# Shaping a nanobody against a LytTR-type domain from Allomuricauda

The target is an HTH LytTR-type domain-containing protein from Allomuricauda, and the chain used here may be just one domain of it.

Target sequence: MTANNNIIVIPEGNRRHFFKSNEIDWIQADKYYVNVYSKKGRTLLRITLKKLMEILPSNFIRTNRSTLVNVNSIRMITKNKVNSTITLNNDMEISISNNYCKDLEELLFV

The binder is a nanobody, with three variable loops (CDR1, CDR2 and CDR3) on a framework. Its residues are numbered sequentially, not by an antibody scheme.

Starting nanobody: EVQLVESGGGLVQAGGSLRLSCVASGIDVRRRIIAWYRQPPGNERDWVATILPRGTLLADSVKGRFTVSRDNAKNTLYLQMNSLEPEDTATYYCWDSRSQIWGQGTLVTVSS

The site on the target includes a helical turn at Val71 to Ser73, followed by Ile74 and a strand from Arg75 to Ile77. It also takes in the end of the chain, where a helix carrying Glu106, Leu107 and Leu108 gives way to Phe109 and Val110, and loop residues such as Ser58, Asn59 and Asn89.

All structures here are computed, and every statement about binding rests on a prediction of the interface rather than a measurement. Mutations are always in the nanobody, and each variant is compared with its parent, the best design up to that point.

## 1. Position 57

Changing leucine 57 to aspartate, in CDR2, gives a variant predicted to bind far worse. In the parent, Leu57 lies against the target's Val71, whereas the variant has no reliable placement on the target. The likely cause is that a short, charged side chain is costly to bury and cannot replace that hydrophobic contact.

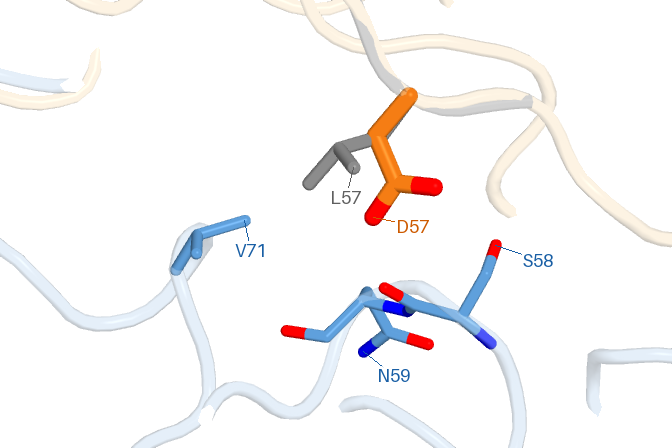
Leucine 57 to aspartate on the parent's pose, with the old side chain gray, the new one orange and the target's Ser58, Asn59 and Val71 blue. In every panel, a dashed line is a polar contact in that particular model; the discussion ignores those that don't recur across predictions.

## 2. Positions 54 and 97

This variant combines arginine 54 to lysine with serine 97 to valine, and it comes out far behind in the prediction. In CDR2, the parent's Arg54 rests on the target's Glu106, Leu107 and Val110 and forms a main-chain hydrogen bond with Leu107. In CDR3, Ser97 hydrogen-bonds to the backbone of the target's Ile74. Lysine keeps the charge, while valine gives up the hydroxyl. No convincing complex emerges, and this pair alone cannot show which mutation is responsible.

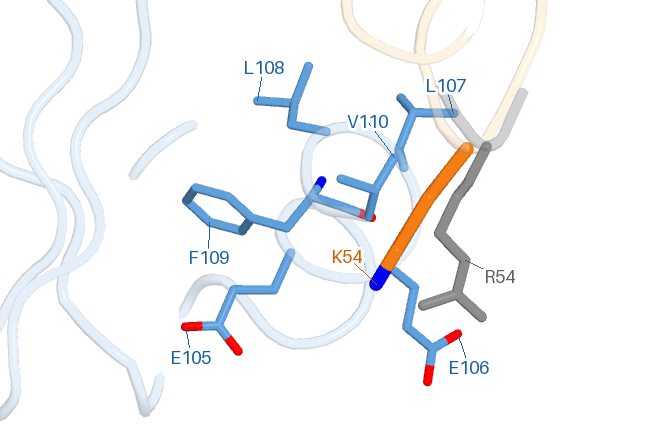
Arginine 54 to lysine on the parent's pose, near target residues Glu105 to Val110.

## 3. Position 97

With serine 97 to glutamine alone, the nanobody is predicted to bind much worse and has no dependable pose. Glutamine can donate hydrogen bonds, but its polar group sits much farther from the main chain. Reaching the backbone of the target's Ile74 probably calls for a short side chain as well as a polar one.

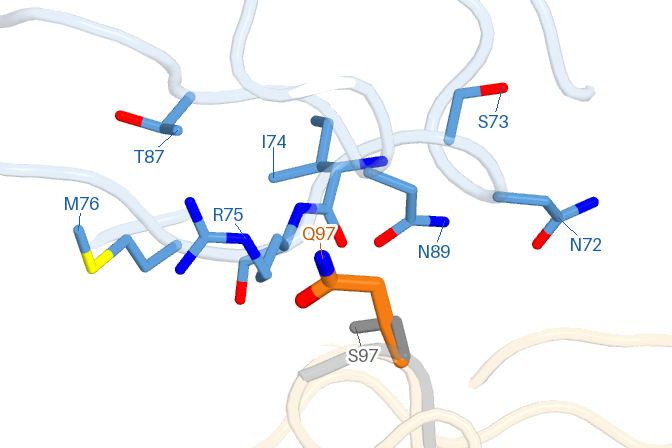
Serine 97 to glutamine on the parent's pose, near the target's Ile74, Arg75 and Asn89.

## 4. Positions 52 and 57

Leucine 52 to tyrosine, together with leucine 57 to threonine, falls far behind in the prediction. These CDR2 leucines cover the target's Leu107 and Val71, respectively, and the variant's position is uncertain without them. Tyrosine adds bulk and threonine shortens the reach, so either could spoil the hydrophobic fit.

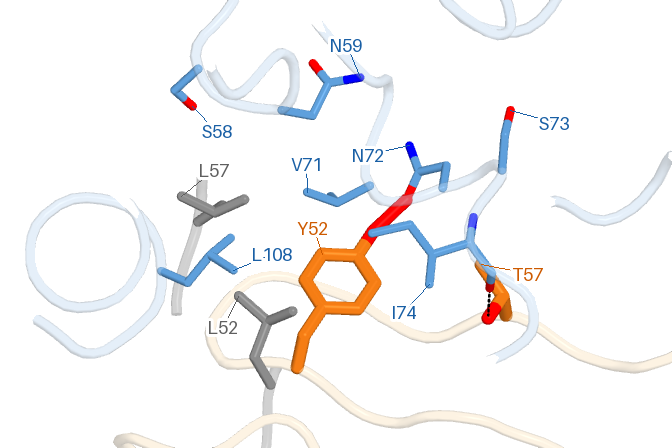
Leucine 52 to tyrosine and leucine 57 to threonine, with the target's Val71, Asn72 and Leu108.

## 5. Positions 53 and 54

Proline 53 to alanine and arginine 54 to glycine yield a variant predicted to bind better. Pro53 lies against the target's Leu108, whereas Ala53 only grazes Leu107 to Val110. Gly54 gives up arginine's packing but keeps the main-chain hydrogen bond to Leu107, and the nanobody's framework Trp47 gains contact with the target's Ser58.

A smaller, more flexible loop tip may settle more easily against the end of the helix, although neither mutation can be credited separately. Both are kept in the new parent.

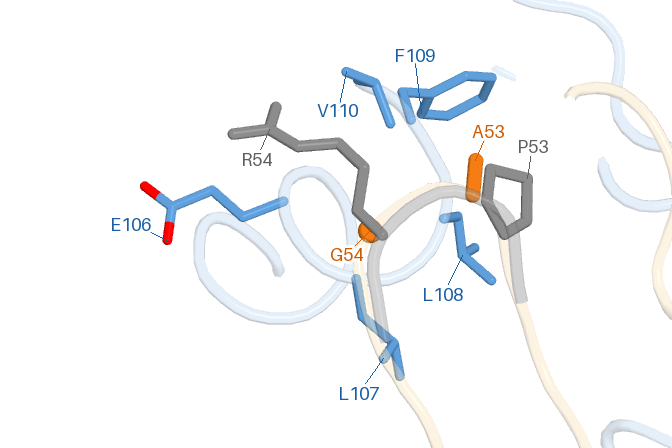
Proline 53 to alanine and arginine 54 to glycine, beside target residues Glu106 to Val110.

## 6. Positions 54 and 97

When glycine 54 to tryptophan is paired with serine 97 to leucine, the design is predicted to bind far worse. No trustworthy pose remains. Tryptophan may crowd the backbone bond to the target's Leu107, and leucine has no polar group to offer the backbone of Ile74. Either could account for the loss.

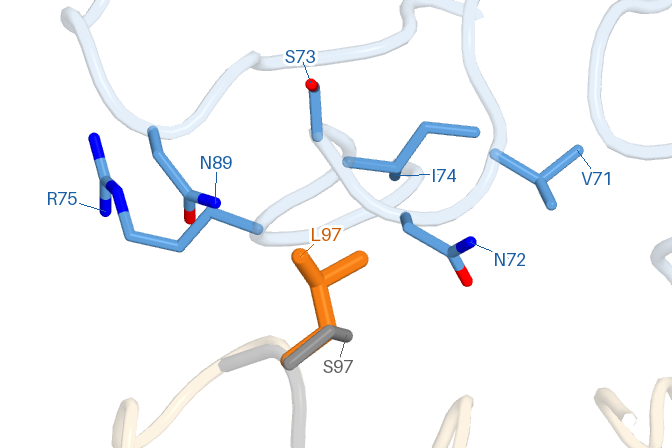
Serine 97 to leucine on the parent's pose, near target residues Val71 to Arg75 and Asn89.

## 7. Positions 53 and 97

Returning alanine 53 to proline while changing serine 97 to valine puts the variant far behind in the prediction, with no well-defined complex. Proline replaces a light contact with the target's Leu107 to Val110, but the starting design accommodates it. Suspicion therefore falls more on valine, which cannot make serine's bond to the target's Ile74.

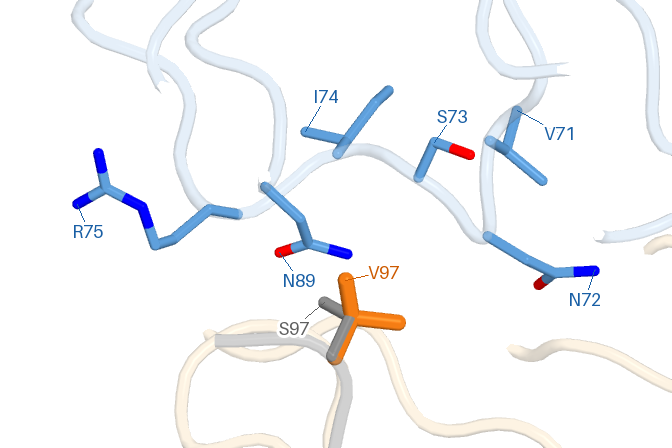
Serine 97 to valine on the parent's pose, near target residues Val71 to Arg75 and Asn89.

## 8. Positions 33 and 97

A variant carrying isoleucine 33 to phenylalanine and serine 97 to asparagine is predicted to bind much worse. Both parent residues meet the target's Ile74, Ile33 by packing from CDR1 and Ser97 by hydrogen bonding. Both replacements are larger and may crowd this spot, but with no reliable pose their effects cannot be told apart.

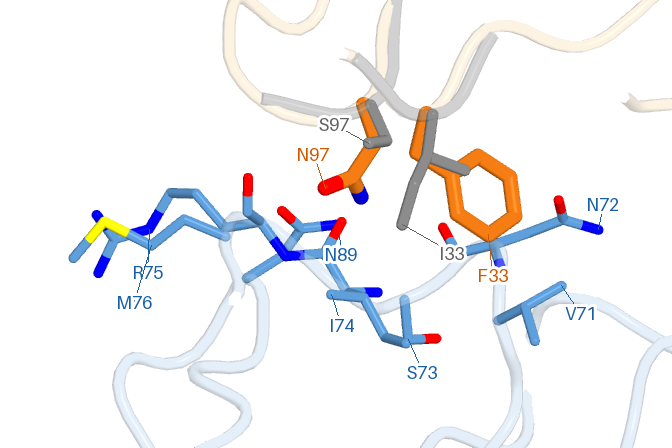
Isoleucine 33 to phenylalanine and serine 97 to asparagine on the parent's pose, around the target's Ile74.

## 9. Position 97

On its own, serine 97 to valine comes out far behind in the prediction and leaves the nanobody without a settled position. Valine is only modestly larger than serine, but it is branched and cannot hydrogen-bond through its side chain to the target's Ile74. This mutation could by itself explain variants 2 and 7, which therefore say little about their other mutations.

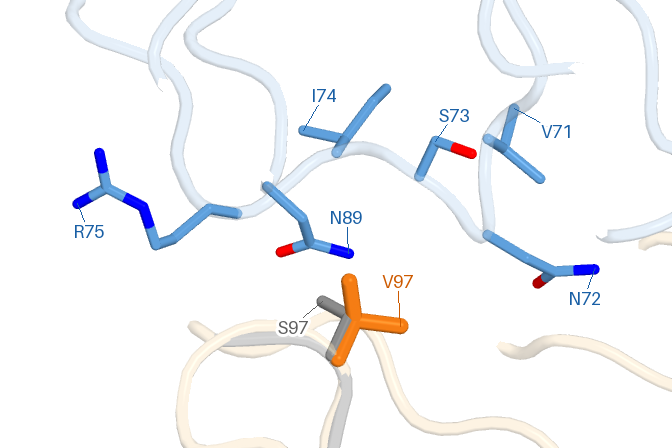
Serine 97 to valine on the parent's pose, with the target's Asn72, Ile74, Arg75 and Asn89.

## 10. Positions 53 and 58

Alanine 53 to valine, with leucine 58 to asparagine, is predicted to bind far worse. Where Ala53 makes only glancing contact, Val53 packs against the target's Leu108 and Phe109 and forms a main-chain bond with Leu107. The nanobody's Asn58 retains the backbone hydrogen bond to the target's Ser58, and its Gln100 gains contact with the target's Asn89. These contacts do not explain the result: a design can touch more of the target and still fare worse.

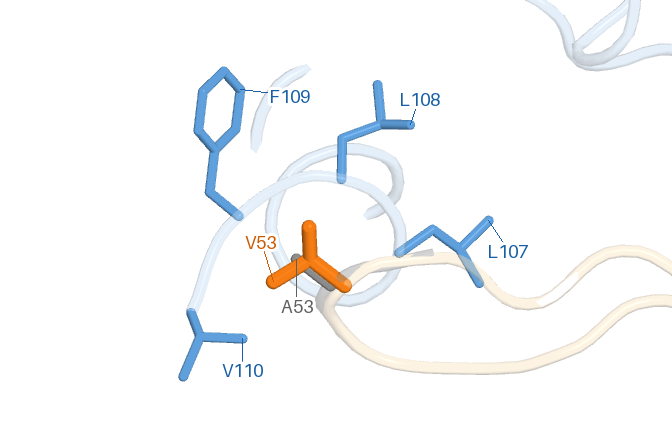
Alanine 53 to valine, beside target residues Leu107 to Val110.

## 11. Position 52

Mutating leucine 52 to proline leaves the design far behind in the prediction. The parent's Leu52 rests on the target's Leu107, while the variant cannot be placed with confidence. Proline has less reach and constrains the main chain, so it probably weakens that packing and distorts CDR2.

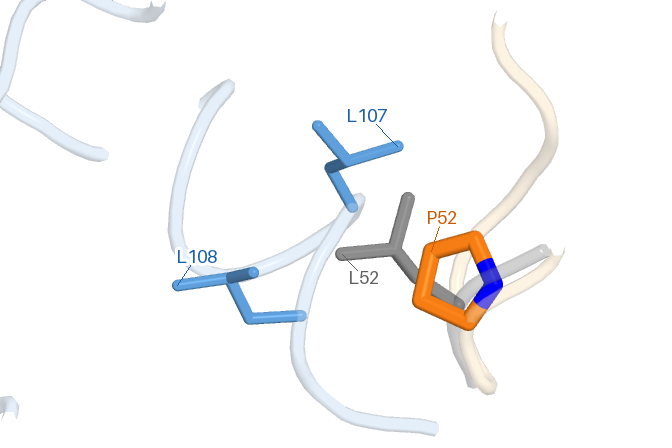
Leucine 52 to proline on the parent's pose, near the target's Leu107 and Leu108.

## 12. Position 55

The small step from glycine 55 to serine gives a nanobody predicted to bind much worse, with no credible pose. Gly55 only brushes the target's Leu107, so lost contact is an unlikely explanation. Glycine can adopt backbone angles that other residues find unfavorable, and the CDR2 turn may depend on them.

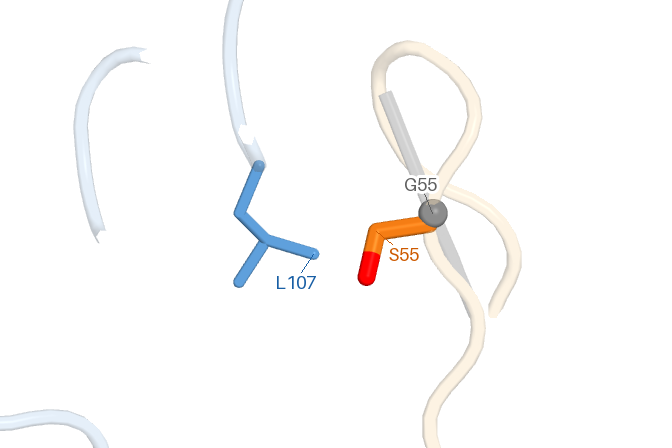
Glycine 55 to serine on the parent's pose, near the target's Leu107.

## 13. Positions 53 and 97

Alanine 53 to glycine, combined with serine 97 to valine, comes out far behind in the prediction. Glycine removes a methyl group near the target's Leu107 to Val110, and valine removes the bond to Ile74. Since valine alone is enough to unsettle the pose, the same result here tells us little about Gly53.

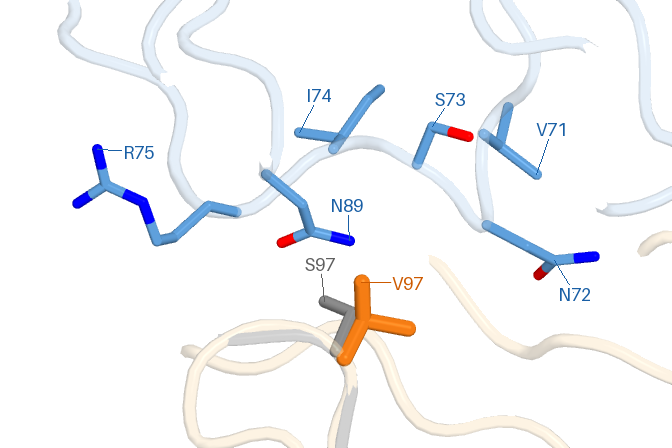
Serine 97 to valine on the parent's pose, near target residues Val71 to Arg75 and Asn89.

## 14. Position 56

With threonine 56 to alanine, the nanobody is predicted to bind better. Both residues make only marginal contact with the target's Leu107, so the contacts at this position offer no explanation. Removing a branched side chain may let CDR2 adjust its shape. Ala56 is carried into the new parent.

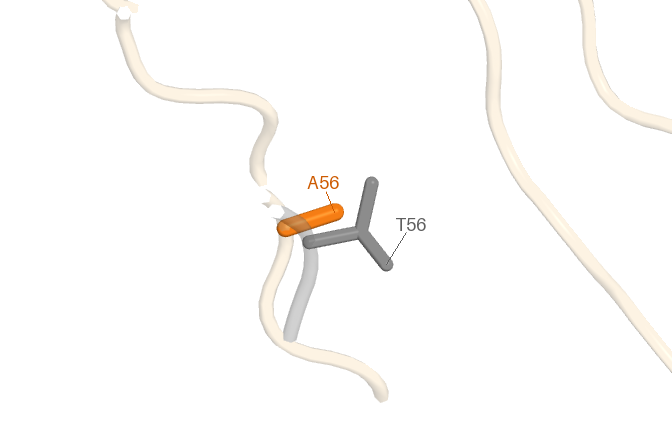
Threonine 56 to alanine, with no target residue close enough to be drawn.

## 15. Positions 57 and 59

Leucine 57 to tyrosine and alanine 59 to leucine together are predicted to bind far worse. The parent's Leu57 now touches both Val71 and Leu107 of the target, while its Ala59 skims the target's Asn5 and Ser58. The variant has no reliable placement, perhaps because one or both larger side chains lack room.

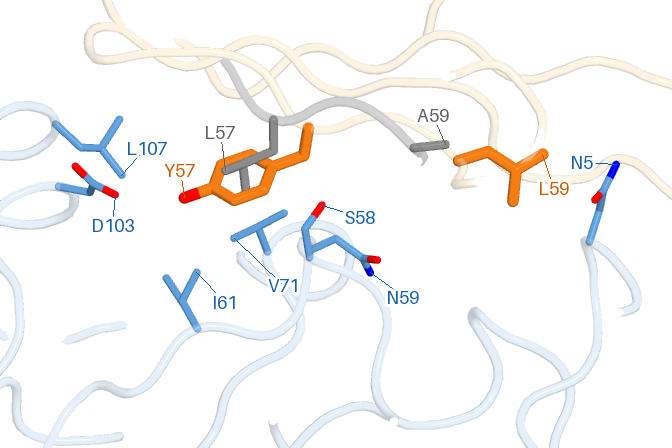
Leucine 57 to tyrosine and alanine 59 to leucine, with the target's Asn5, Ser58, Val71 and Leu107.

## 16. Positions 53 and 58

Pairing alanine 53 to glycine with leucine 58 to tyrosine brings the variant out ahead in the prediction. In this parent Ala53 packs against the target's Phe109, whereas Gly53 forms a main-chain hydrogen bond with Leu108. Tyr58 loses leucine's backbone bond to the target's Ser58 and hardly contacts it.

Elsewhere, the nanobody gains hydrogen bonds from Tyr37 to the target's Asn72, from Asp60 to the target's Ser58, and from the Gly55 backbone to that of Leu107. Three consecutive glycines plausibly let CDR2 lie close to the target's main chain, though Tyr58 may also contribute. Both mutations pass to the new parent.

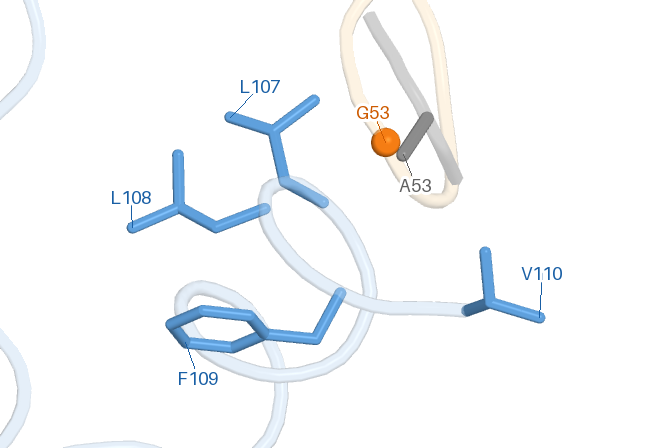
Alanine 53 to glycine, beside target residues Leu107 to Val110.

## 17. Position 55

In this new background, glycine 55 to serine is again predicted to bind far worse. Ser55 trades the main-chain bond to the target's Leu107 for a hydrogen bond and packing with Asp103, and the pose shifts. Gly53 and Gly54 lose their bonds to the target's Leu108 and Leu107, and Leu57 loses contact with Leu107.

The nanobody's Ile33, Leu52 and Gly54 find new partners in the target's Leu107, Leu104 and Glu106, respectively, but these apparently do not compensate. As in variant 12, the turn seems to need glycine.

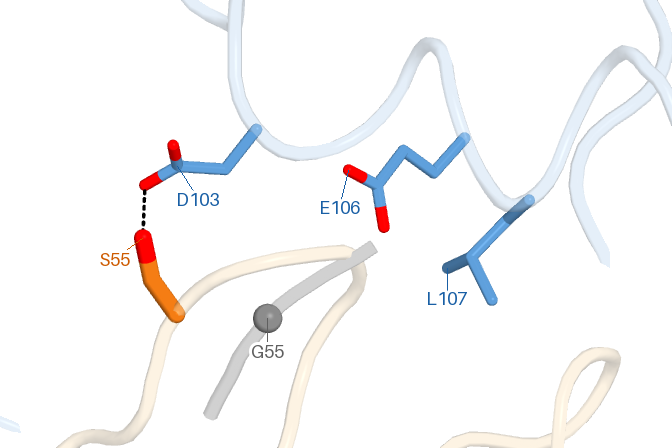
Glycine 55 to serine, with the target's Asp103, Glu106 and Leu107.

## 18. Positions 33 and 35

Two CDR1 mutations, isoleucine 33 to proline and alanine 35 to proline, come out far behind in the prediction. Pro33 keeps isoleucine's contact with the target's Ile74 but not with Ile77, and Pro35 packs on Asn72, which alanine only grazes. The nanobody's Tyr37 loses its hydrogen bonds to the target's Asn22 and Asn72, and Asp60 loses its bond to the target's Ser58. The prolines may distort the strand leading to Tyr37.

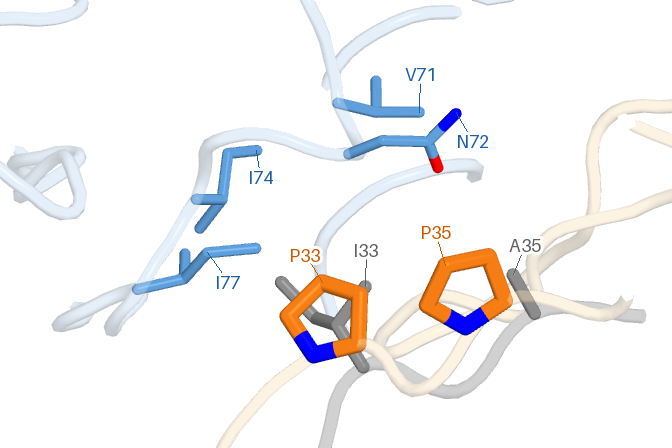
Isoleucine 33 to proline and alanine 35 to proline, with the target's Val71, Asn72, Ile74 and Ile77.

## 19. Position 53

Changing glycine 53 to serine produces a variant predicted to bind much worse. Ser53 packs against the target's Phe109 and Val110, but the main-chain bond to Leu108 disappears, as does a hydrogen bond from the nanobody's Ser97 to the target's Asn89. In this loop, even a small side chain appears to hinder the close backbone approach.

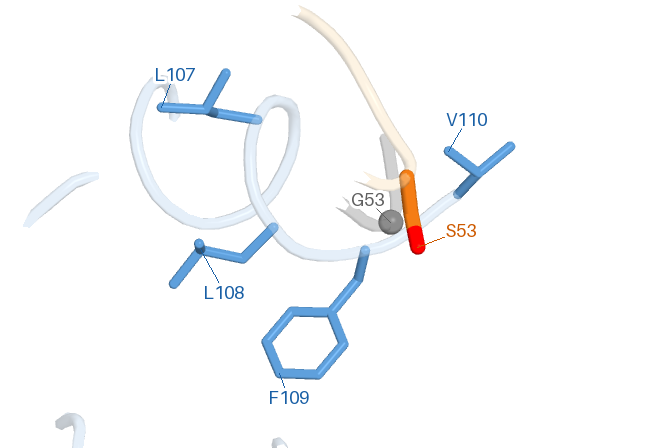
Glycine 53 to serine, beside target residues Leu107 to Val110.

## The resulting design

Variant 16 is the best overall. It has a confidently modelled interface and is predicted to bind far better than the starting nanobody. It carries proline 53 to glycine, arginine 54 to glycine, threonine 56 to alanine and leucine 58 to tyrosine, all in CDR2.

Final nanobody: EVQLVESGGGLVQAGGSLRLSCVASGIDVRRRIIAWYRQPPGNERDWVATILGGGALYADSVKGRFTVSRDNAKNTLYLQMNSLEPEDTATYYCWDSRSQIWGQGTLVTVSS

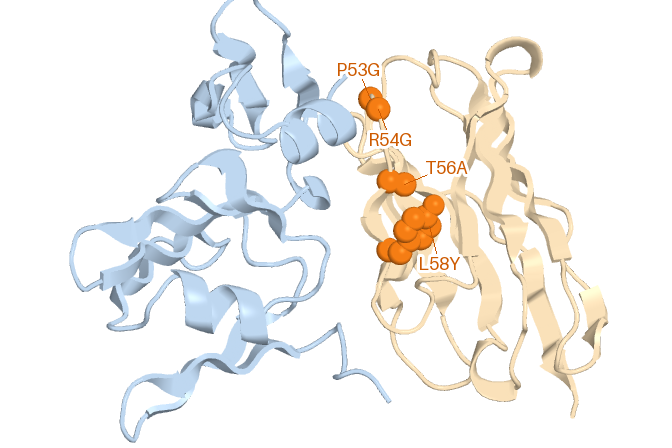
The whole final complex, with the target pale blue, the nanobody pale orange and the side chains that differ from the start as orange spheres.

## What this target asks of a binder

The predictions favor a compact, flexible CDR2 tip, with glycines at 53, 54 and 55 hydrogen-bonding to the backbone of the target's Leu107 and Leu108, and alanine rather than threonine at 56. On either side, they favor leucines at 52 and 57 covering the target's Val71 and Leu107.

A second anchor lies at the target's Ile74, where the nanobody's Ile33 packs and its Ser97 supplies a short hydrogen-bonding side chain that also reaches Asn89. The nanobody's Tyr37, Thr50 and Trp95 surround the target's Asn72, and its Trp47, Asp60 and Lys63 meet the target's Ser58, although none of these is tested by mutation.

The predictions argue against replacing Ser97, putting serine at 53 or 55, placing a charge at 57, or introducing proline at 52 or at 33 and 35 together. Bulkier residues at 33, 52 and 57 also fare poorly, though only in combination with other mutations. At the CDR2 tip especially, the modelled target favors a close fit between backbones over added side-chain contact.